# Mutating a nanobody against a nucleotidyl transferase domain protein

The target is a polymerase nucleotidyl transferase domain-containing protein from unclassified Betaproteobacteria.

Target sequence: MRAQVLAQKPLLRAVAARHGVRSLALFGSAARGEARAASDLDFLVELEEGRSLVDLVGVKQDLEALFGRPVDAFTRASLRPEVRAAARADLVRII

Starting nanobody, numbered sequentially along its chain: QVQLVESGGGSVQAGGSLRLSCVASGDTGSIYLVGWFRQAPGKEREGVAALDTSDGSTYYADSVKGRFTVSLDNAKNTVYLQMNSLKPEDTALYYCAALARVRLSSGRIIAYLYWGQGTQVTVSA

Predicted starting complex, target first:
């Protein structure tokens, strides 16, 4: 699954630009190469200043359409501290 | 609903050029991103190029940057992929895809990705 996500960079860059995404990274089981075919994809999203939750929802929806599976989109602040620490070890930077 | 039909594939010698077309029909006003993807035998499908229909911004995979150009003709509802300086590793089934906003019967608006059926490009050494 990680390779499938990394193979989509042109459209991911387009989605990011539409929603004011400064950085986009995959984390969790998909980033570790351990995701099952139906597993959710977890993305860590940094938005540009002036962007809101509406933009985060837009990212989630576009990525769900692109990958055909559930997507969770998080900001760093939305992660619990222990999850944030674990995610840092797993991050696969896309943008 | 949106339908996408690719054409322009074929066989070419290394160094040659091909121009792929993707004609969109149906609810084409709902499309906001279009892209070209390719899949070689035994490999995963990869994104090649993307275009934002609102402002014309384009994005490319590193492997094709400088060789491939994506463009849009709004009057014809057609997306093109100009492929120059073709290499044997560009051999693949090429797909057009379009991301659109779809209104469900509930009134909720979702994003949906439509795919064409693909056109074969074969580049011989």
């Amino acid at each position: 699954m990680r390779a499938q996500v990394l193979a989509q960079k042109p459209l991911l860059r387009a989605v990011a630009a539409r929603h004011g995404v400064r950085s986009l990274a995959l984390f969790g089981s998909a980033a570790r190469g351990e995701a099952r075919a139906a597993s959710d994809l977890d993305f860590l999203v940094e938005l540009e200043e002036g962007r809101s939750l509406v933009d985060l929802v837009g990212v989630k929806q576009d990525l769900e359409a692109l990958f055909g599976r559930p997507v969770d989109a998080f900001t760093r602040a939305s992660l619990r501290p222990e999850v944030r620490a674990a995610a840092r070890a797993d991050l696969v930077r896309i943008i | 609903q949106v339908q996408l039909v690719e054409s322009g594939g074929g066989s070419v010698q290394a160094g040659g050029s091909l121009r792929l077309s993707c004609v969109a029909s149906g609810d084409t006003g709902s499309i906001y991103l279009v892209g070209w993807f390719r899949q070689a035998p035994g490999k995963e499908r990869e994104g090649v190029a993307a275009l934002d229909t609102s402002d014309g911004s384009t994005y490319y995979a590193d492997s094709v940057k400088g060789r491939f150009t994506v463009s849009l003709d709004n009057a014809k509802n057609t997306v093109y992929l100009q492929m120059n300086s073709l290499k044997p590793e560009d051999t693949a089934l090429y797909y057009c895809a379009a991301l659109a906003r779809v209104r469900l019967s509930s009134g909720r608006i979702i994003a949906y990705l439509y795919w064409g059926q693909g056109t074969q490009v074969t580049v011989s050494a």

Every structure and binding outcome here is a computational prediction, and none comes from an assay.

## Step 1. What does V34L+A50S+D52M do to the starting nanobody?

Prediction: The modelled interface deteriorates sharply. In the starting design, V34 in CDR1 grazes target L11. In CDR2, A50 rests against target P10 and L11, and D52 forms a salt bridge with target R18. The variant has no reliable placement on the target. A polar serine may suit the nonpolar patch poorly, and methionine cannot form the salt bridge, but the effects cannot be separated. The starting sequence remains the working design.

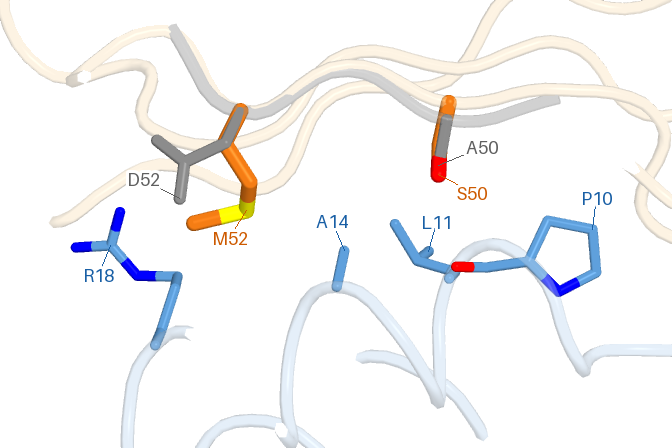
A50S and D52M overlaid on the earlier pose near target P10, L11, A14 and R18, with old side chains gray, new ones orange and target residues blue. Throughout, dashed lines are the polar contacts of just the one model drawn; the discussion ignores those that don't recur across predictions.

## Step 2. How does A50K+L113I fare?

Prediction: This variant is expected to bind much more weakly. Before the change, A50 sits against target P10 and L11, and L113 in CDR3 meets target L66. Afterwards, the binding geometry is uncertain. A long, charged lysine is plausibly hard to fit where a methyl group sufficed, though isoleucine's different branching could also matter. Neither mutation is kept.

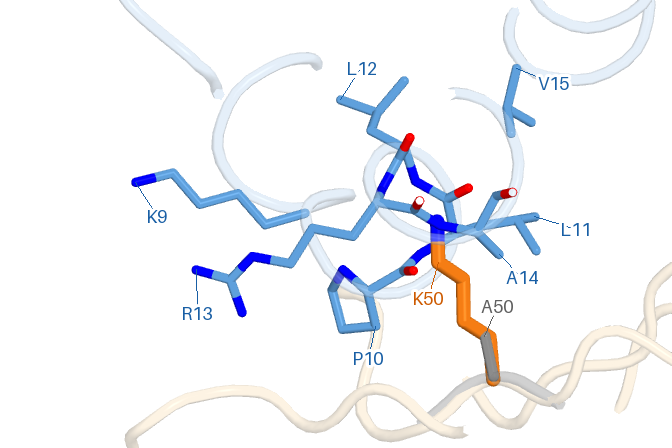
A50K superimposed on the earlier pose, beside target residues K9 through V15.

## Step 3. What follows from D52L+Y112S?

Prediction: The pair is predicted to bind more tightly. L52 gives up the aspartate's salt bridge but still lies against target R18, and now reaches A14 and A17 too. Those alanines and the arginine's hydrocarbon stem plausibly suit a leucine. CDR3 position 112 only brushes target A65, as either tyrosine or serine.

Elsewhere, the nanobody's G47 backbone gains a hydrogen bond to target Q8, R101 gains one to Q61, and Y59 reaches A17. Its L33 loses contact with target L11, V15 and R18. Leucine is the more visible explanation, but it is not tested alone. Both mutations enter the working design.

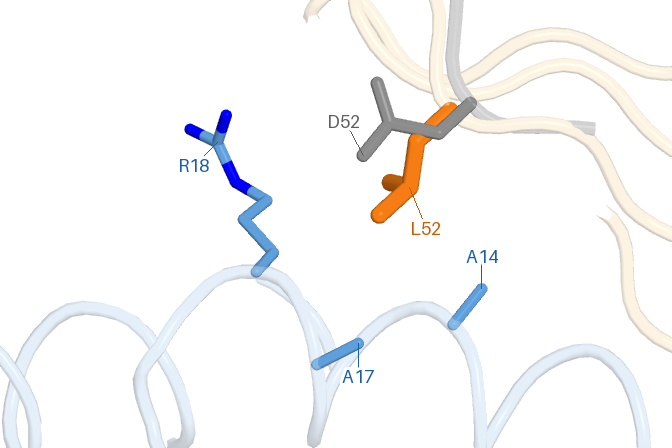
D52L beside target A14, A17 and R18.

## Step 4. What happens with Y32F+L33V in CDR1?

Prediction: The modelled interface deteriorates. F32 still lies against target R18 and D62, but without tyrosine's hydroxyl it cannot hydrogen-bond to D62. V33 keeps the leucine's contact with target A14. The nanobody's A50 picks up target P10, while L52 loses A14 and the backbones of R45 and G47 lose their hydrogen bonds to Q8. The missing hydroxyl is a plausible contributor, and the pair is dropped.

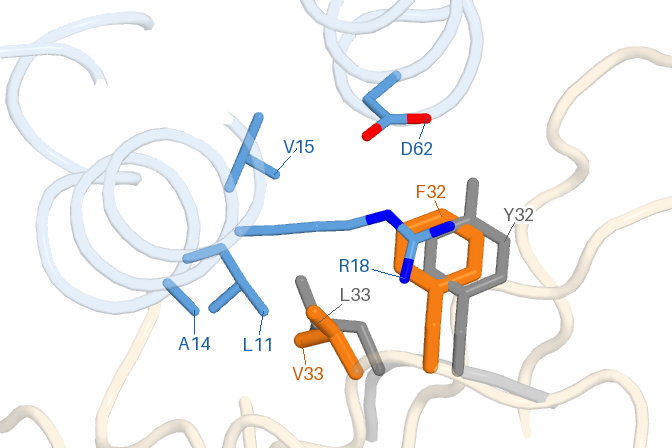
Y32F and L33V with target L11, A14, V15, R18 and D62.

## Step 5. Where does L33I+Y59L lead?

Prediction: Binding is predicted to be far weaker. In the working design, L33 touches target A14, and Y59 in CDR2 spreads across target P10, R13, A14 and A17. The variant has no trustworthy pose. Leucine may be unable to cover that stretch of helix as a flat aromatic ring does, although L33I could share the blame. The working design stands.

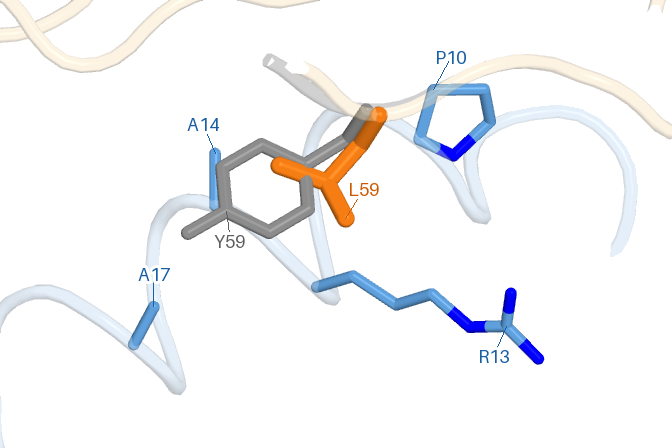
Y59L next to target P10, R13, A14 and A17.

## Step 6. What is the effect of L33I+L52M+L113E?

Prediction: The modelled interface deteriorates greatly. All three leucines make packing contacts: L33 with target A14, L52 with A14, A17 and R18, and L113 with L66. Once they are replaced, the nanobody cannot be placed with confidence. A glutamate beside the greasy L66 looks the most awkward chemically, but nothing isolates it. All three mutations are discarded.

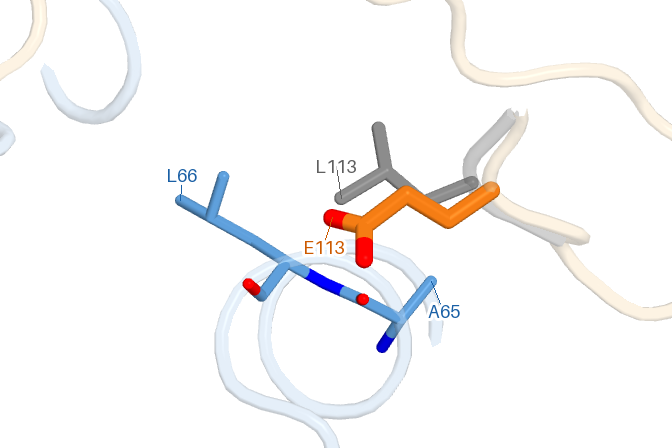
L113E laid over the earlier pose, near target A65 and L66.

## Step 7. How does the model respond to L52K+L113F?

Prediction: Much weaker binding is expected, and no dependable pose emerges. Lysine would bring a positive charge to where L52 meets target R18 and the neighbouring alanines. Phenylalanine stays hydrophobic but is bulkier than the leucine facing target L66. Repulsion, crowding or both could be responsible, and the two leucines stay.

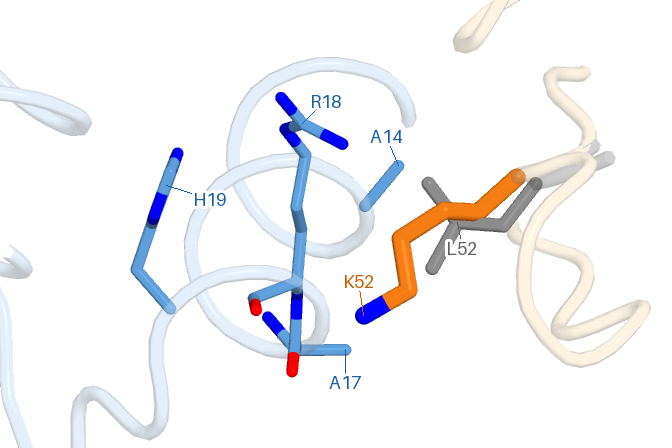
L52K overlaid on the earlier pose with target A14, A17, R18 and H19.

## Step 8. What does L99V+A111P do in CDR3?

Prediction: The modelled interface is about as good as before. L99 skims target D62 and A65, whereas V99 skims L66. P111 lies against target Q61 just as alanine does. The nanobody's A50 gains target P10, while L33 loses A14, Y59 loses A17 and R101 loses its hydrogen bond to Q61. Both sites seem to tolerate these nonpolar swaps, but neither is carried forward.

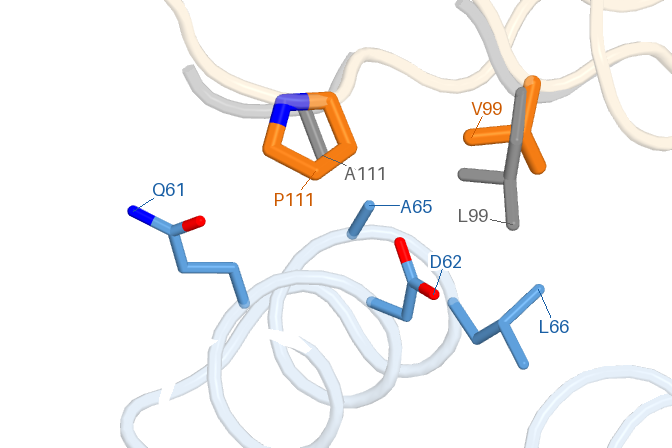
A111P and L99V with target Q61, D62, A65 and L66.

## Step 9. What comes of Y32S+G35L?

Prediction: The variant is predicted to bind more weakly. S32 still touches target R18 but loses both packing and hydrogen bonding with D62. Also in CDR1, L35 settles against target L11, which glycine hardly reaches. The nanobody's L99 gains target D62, but F37 loses Q8, L52 loses A14 and Y59 loses A17. The new packing apparently does not make up for these losses, and the pair is set aside.

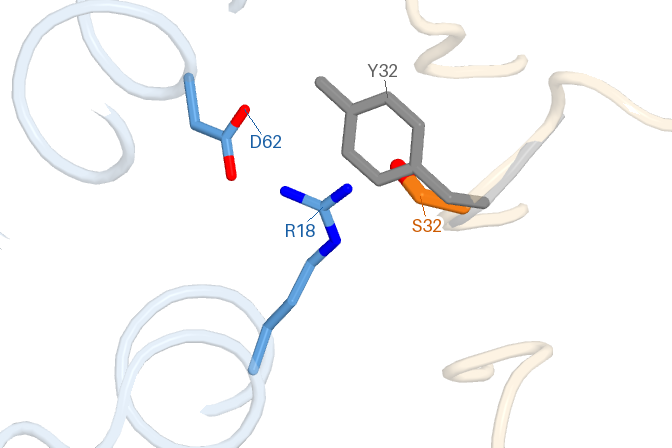
Y32S beside target R18 and D62.

## Step 10. How does Y32W+R101Q turn out?

Prediction: The modelled interface deteriorates severely, leaving no convincing pose. In the working design, Y32 hydrogen-bonds to target D62. R101 in CDR3 forms a salt bridge with that aspartate and a hydrogen bond with Q61, while sitting near the like-charged R18. Tryptophan lacks the hydroxyl and glutamine lacks the charge, so altering both partners of D62 at once may be too much. Neither is adopted.

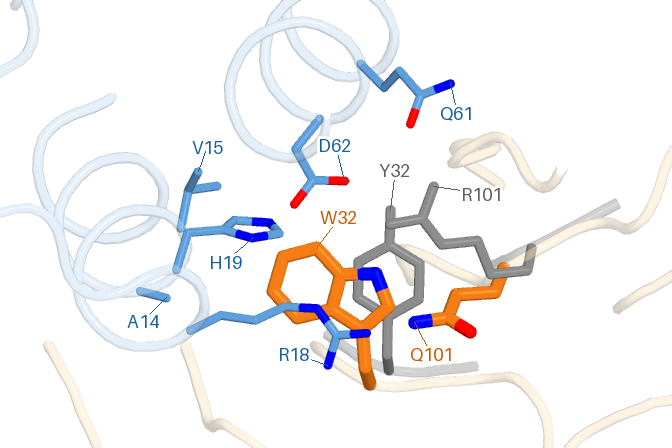
Y32W and R101Q among target A14, V15, R18, H19, Q61 and D62.

## Step 11. What does R101K+I109R+S112I change?

Prediction: Tighter binding is predicted for this CDR3 trio. K101 keeps the hydrogen bond to target Q61 and remains near R18, but the salt bridge to D62 disappears. Position 109 only grazes target Q61 before and after, and position 112 likewise grazes A65. The contacts do not explain the gain, though they suggest that the salt bridge is dispensable. All three mutations join the working design.

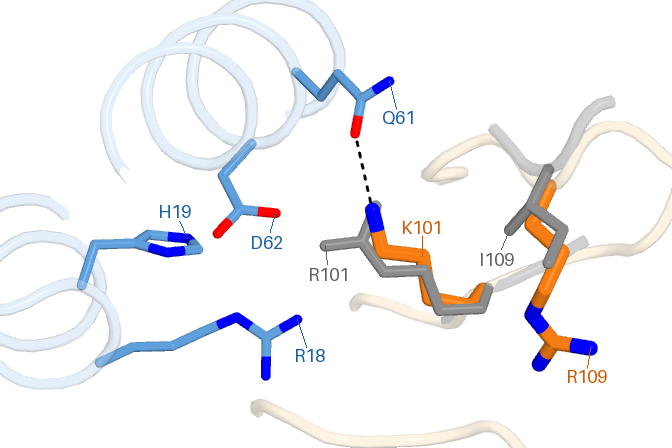
R101K and I109R near target R18, H19, Q61 and D62.

## Step 12. What is the result of L33F+Y59M?

Prediction: This design is expected to bind far more weakly, and its position on the target is unresolved. Phenylalanine adds bulk where L33 meets target A14. Methionine puts a flexible chain where the Y59 ring covers target P10, R13, A14 and A17. Either could spoil the fit against this helix, and both are left behind.

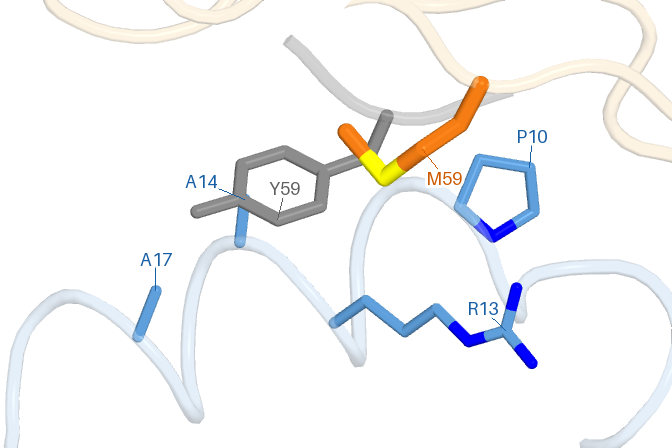
Y59M alongside target P10, R13, A14 and A17.

## Step 13. What happens with Y59D+L113I?

Prediction: The modelled interface suffers a large deterioration. Aspartate could in principle pair with target R13, but it offers little of tyrosine's surface to P10, A14 and A17. Isoleucine reshapes the side chain facing target L66. With no credible pose to inspect, lost packing is only an inference. The working design is unchanged.

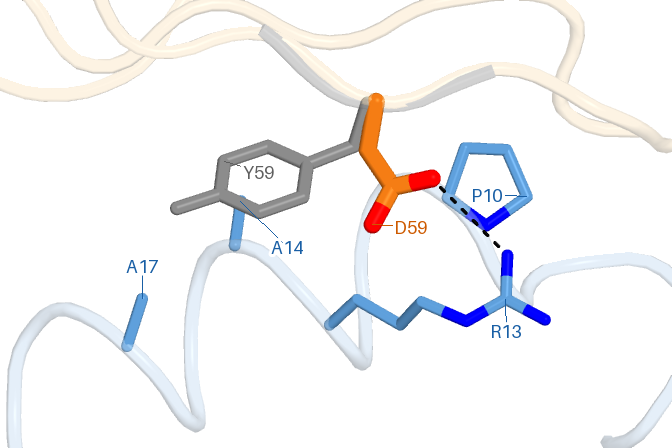
Y59D with target P10, R13, A14 and A17.

## Step 14. How does L104D+I112Y play out in CDR3?

Prediction: The modelled interface improves. Position 104 has no persistent target contact as either leucine or aspartate. Y112, which restores the starting residue, brushes target A65 as lightly as isoleucine does. The gains appear elsewhere: framework residue F37 now meets target L66, and the nanobody's A111 rests against Q61. An indirect effect on the loop is possible, but neither mutation can be credited alone. Both go into the working design.

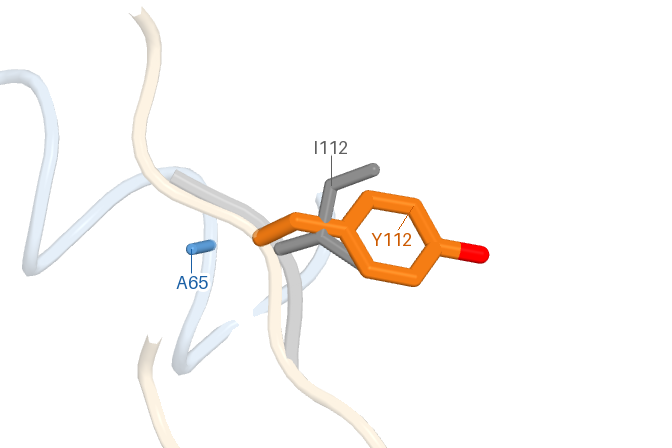
I112Y beside target A65.

## Step 15. What does L52Y+Y59W do in CDR2?

Prediction: The pair is predicted to bind much more weakly. At this point L52 contacts target A14 and R18, and Y59 contacts P10, R13 and A14. Both replacements are larger, and the variant finds no reliable pose. Because the two positions converge on target A14, crowding is a reasonable guess. Neither mutation is retained.

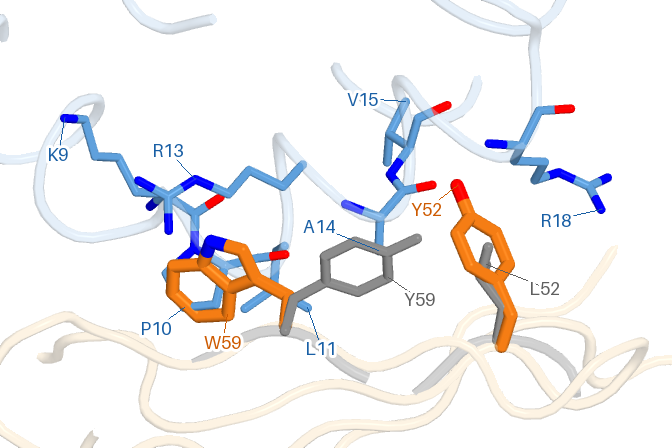
Y59W and L52Y superimposed on the earlier pose, near target P10, L11, R13, A14 and R18.

## Step 16. What follows from K101R+R109I+A111P?

Prediction: The modelled interface deteriorates. Arginine returns to position 101, still near target R18, but loses the hydrogen bond to Q61 and does not recover the D62 salt bridge. I109 gives up the arginine's faint contact with Q61. P111 touches target A65 as well as Q61, and the nanobody's L52 regains A17. Proline is tolerated in step 8, so the two reversions are the likelier cause, though its surroundings now differ. The trio is not kept.

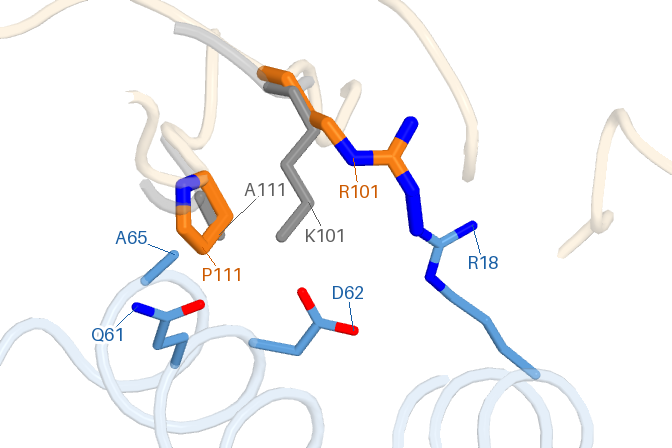
A111P and K101R with target R18, Q61, D62 and A65.

## What does this target want from a binder?

The best design overall comes from step 14 and differs from the start by D52L+R101K+L104D+I109R. It has a confidently modelled interface and is predicted to bind much more tightly than the starting nanobody.

Final sequence: QVQLVESGGGSVQAGGSLRLSCVASGDTGSIYLVGWFRQAPGKEREGVAALLTSDGSTYYADSVKGRFTVSLDNAKNTVYLQMNSLKPEDTALYYCAALAKVRDSSGRRIAYLYWGQGTQVTVSA

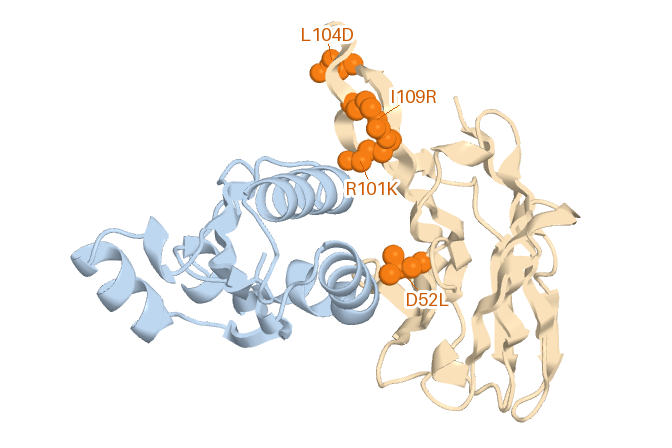
The whole final complex, with the target pale blue, the nanobody pale orange and side chains that differ from the start as orange spheres.

The predictions favor closely fitting, largely nonpolar side chains along the target helix from P10 to R18. The nanobody supplies a small A50 against target L11, leucines at 33 and 52 against A14, and the Y59 ring across P10, R13 and A14. L52 also lies against target R18, where a salt bridge appears unnecessary.

On the target helix from Q61 to L66, the predictions favor a mix of hydrogen bonds and packing. The nanobody's Y32 bonds to target D62 and K101 to Q61, while A111 rests on Q61 and L113 on A65 and L66. The framework contributes too, although it is never mutated here. Its F37 meets target Q8, L11 and L66, and A61 meets P10. Its E44 hydrogen-bonds to target Q4, the R45 backbone to Q8, and the G47 backbone to A7 and Q8.

The modelled results argue against replacing the nanobody's Y32, L33, A50, Y59 or L113, even with similar residues, and against methionine, lysine or tyrosine at 52. Every such variant fares worse, though each carries more than one mutation, so no single position is proven essential. The predictions leave more room in CDR3 at 99, 104, 109, 111 and 112, where contact with the target is mostly light or absent.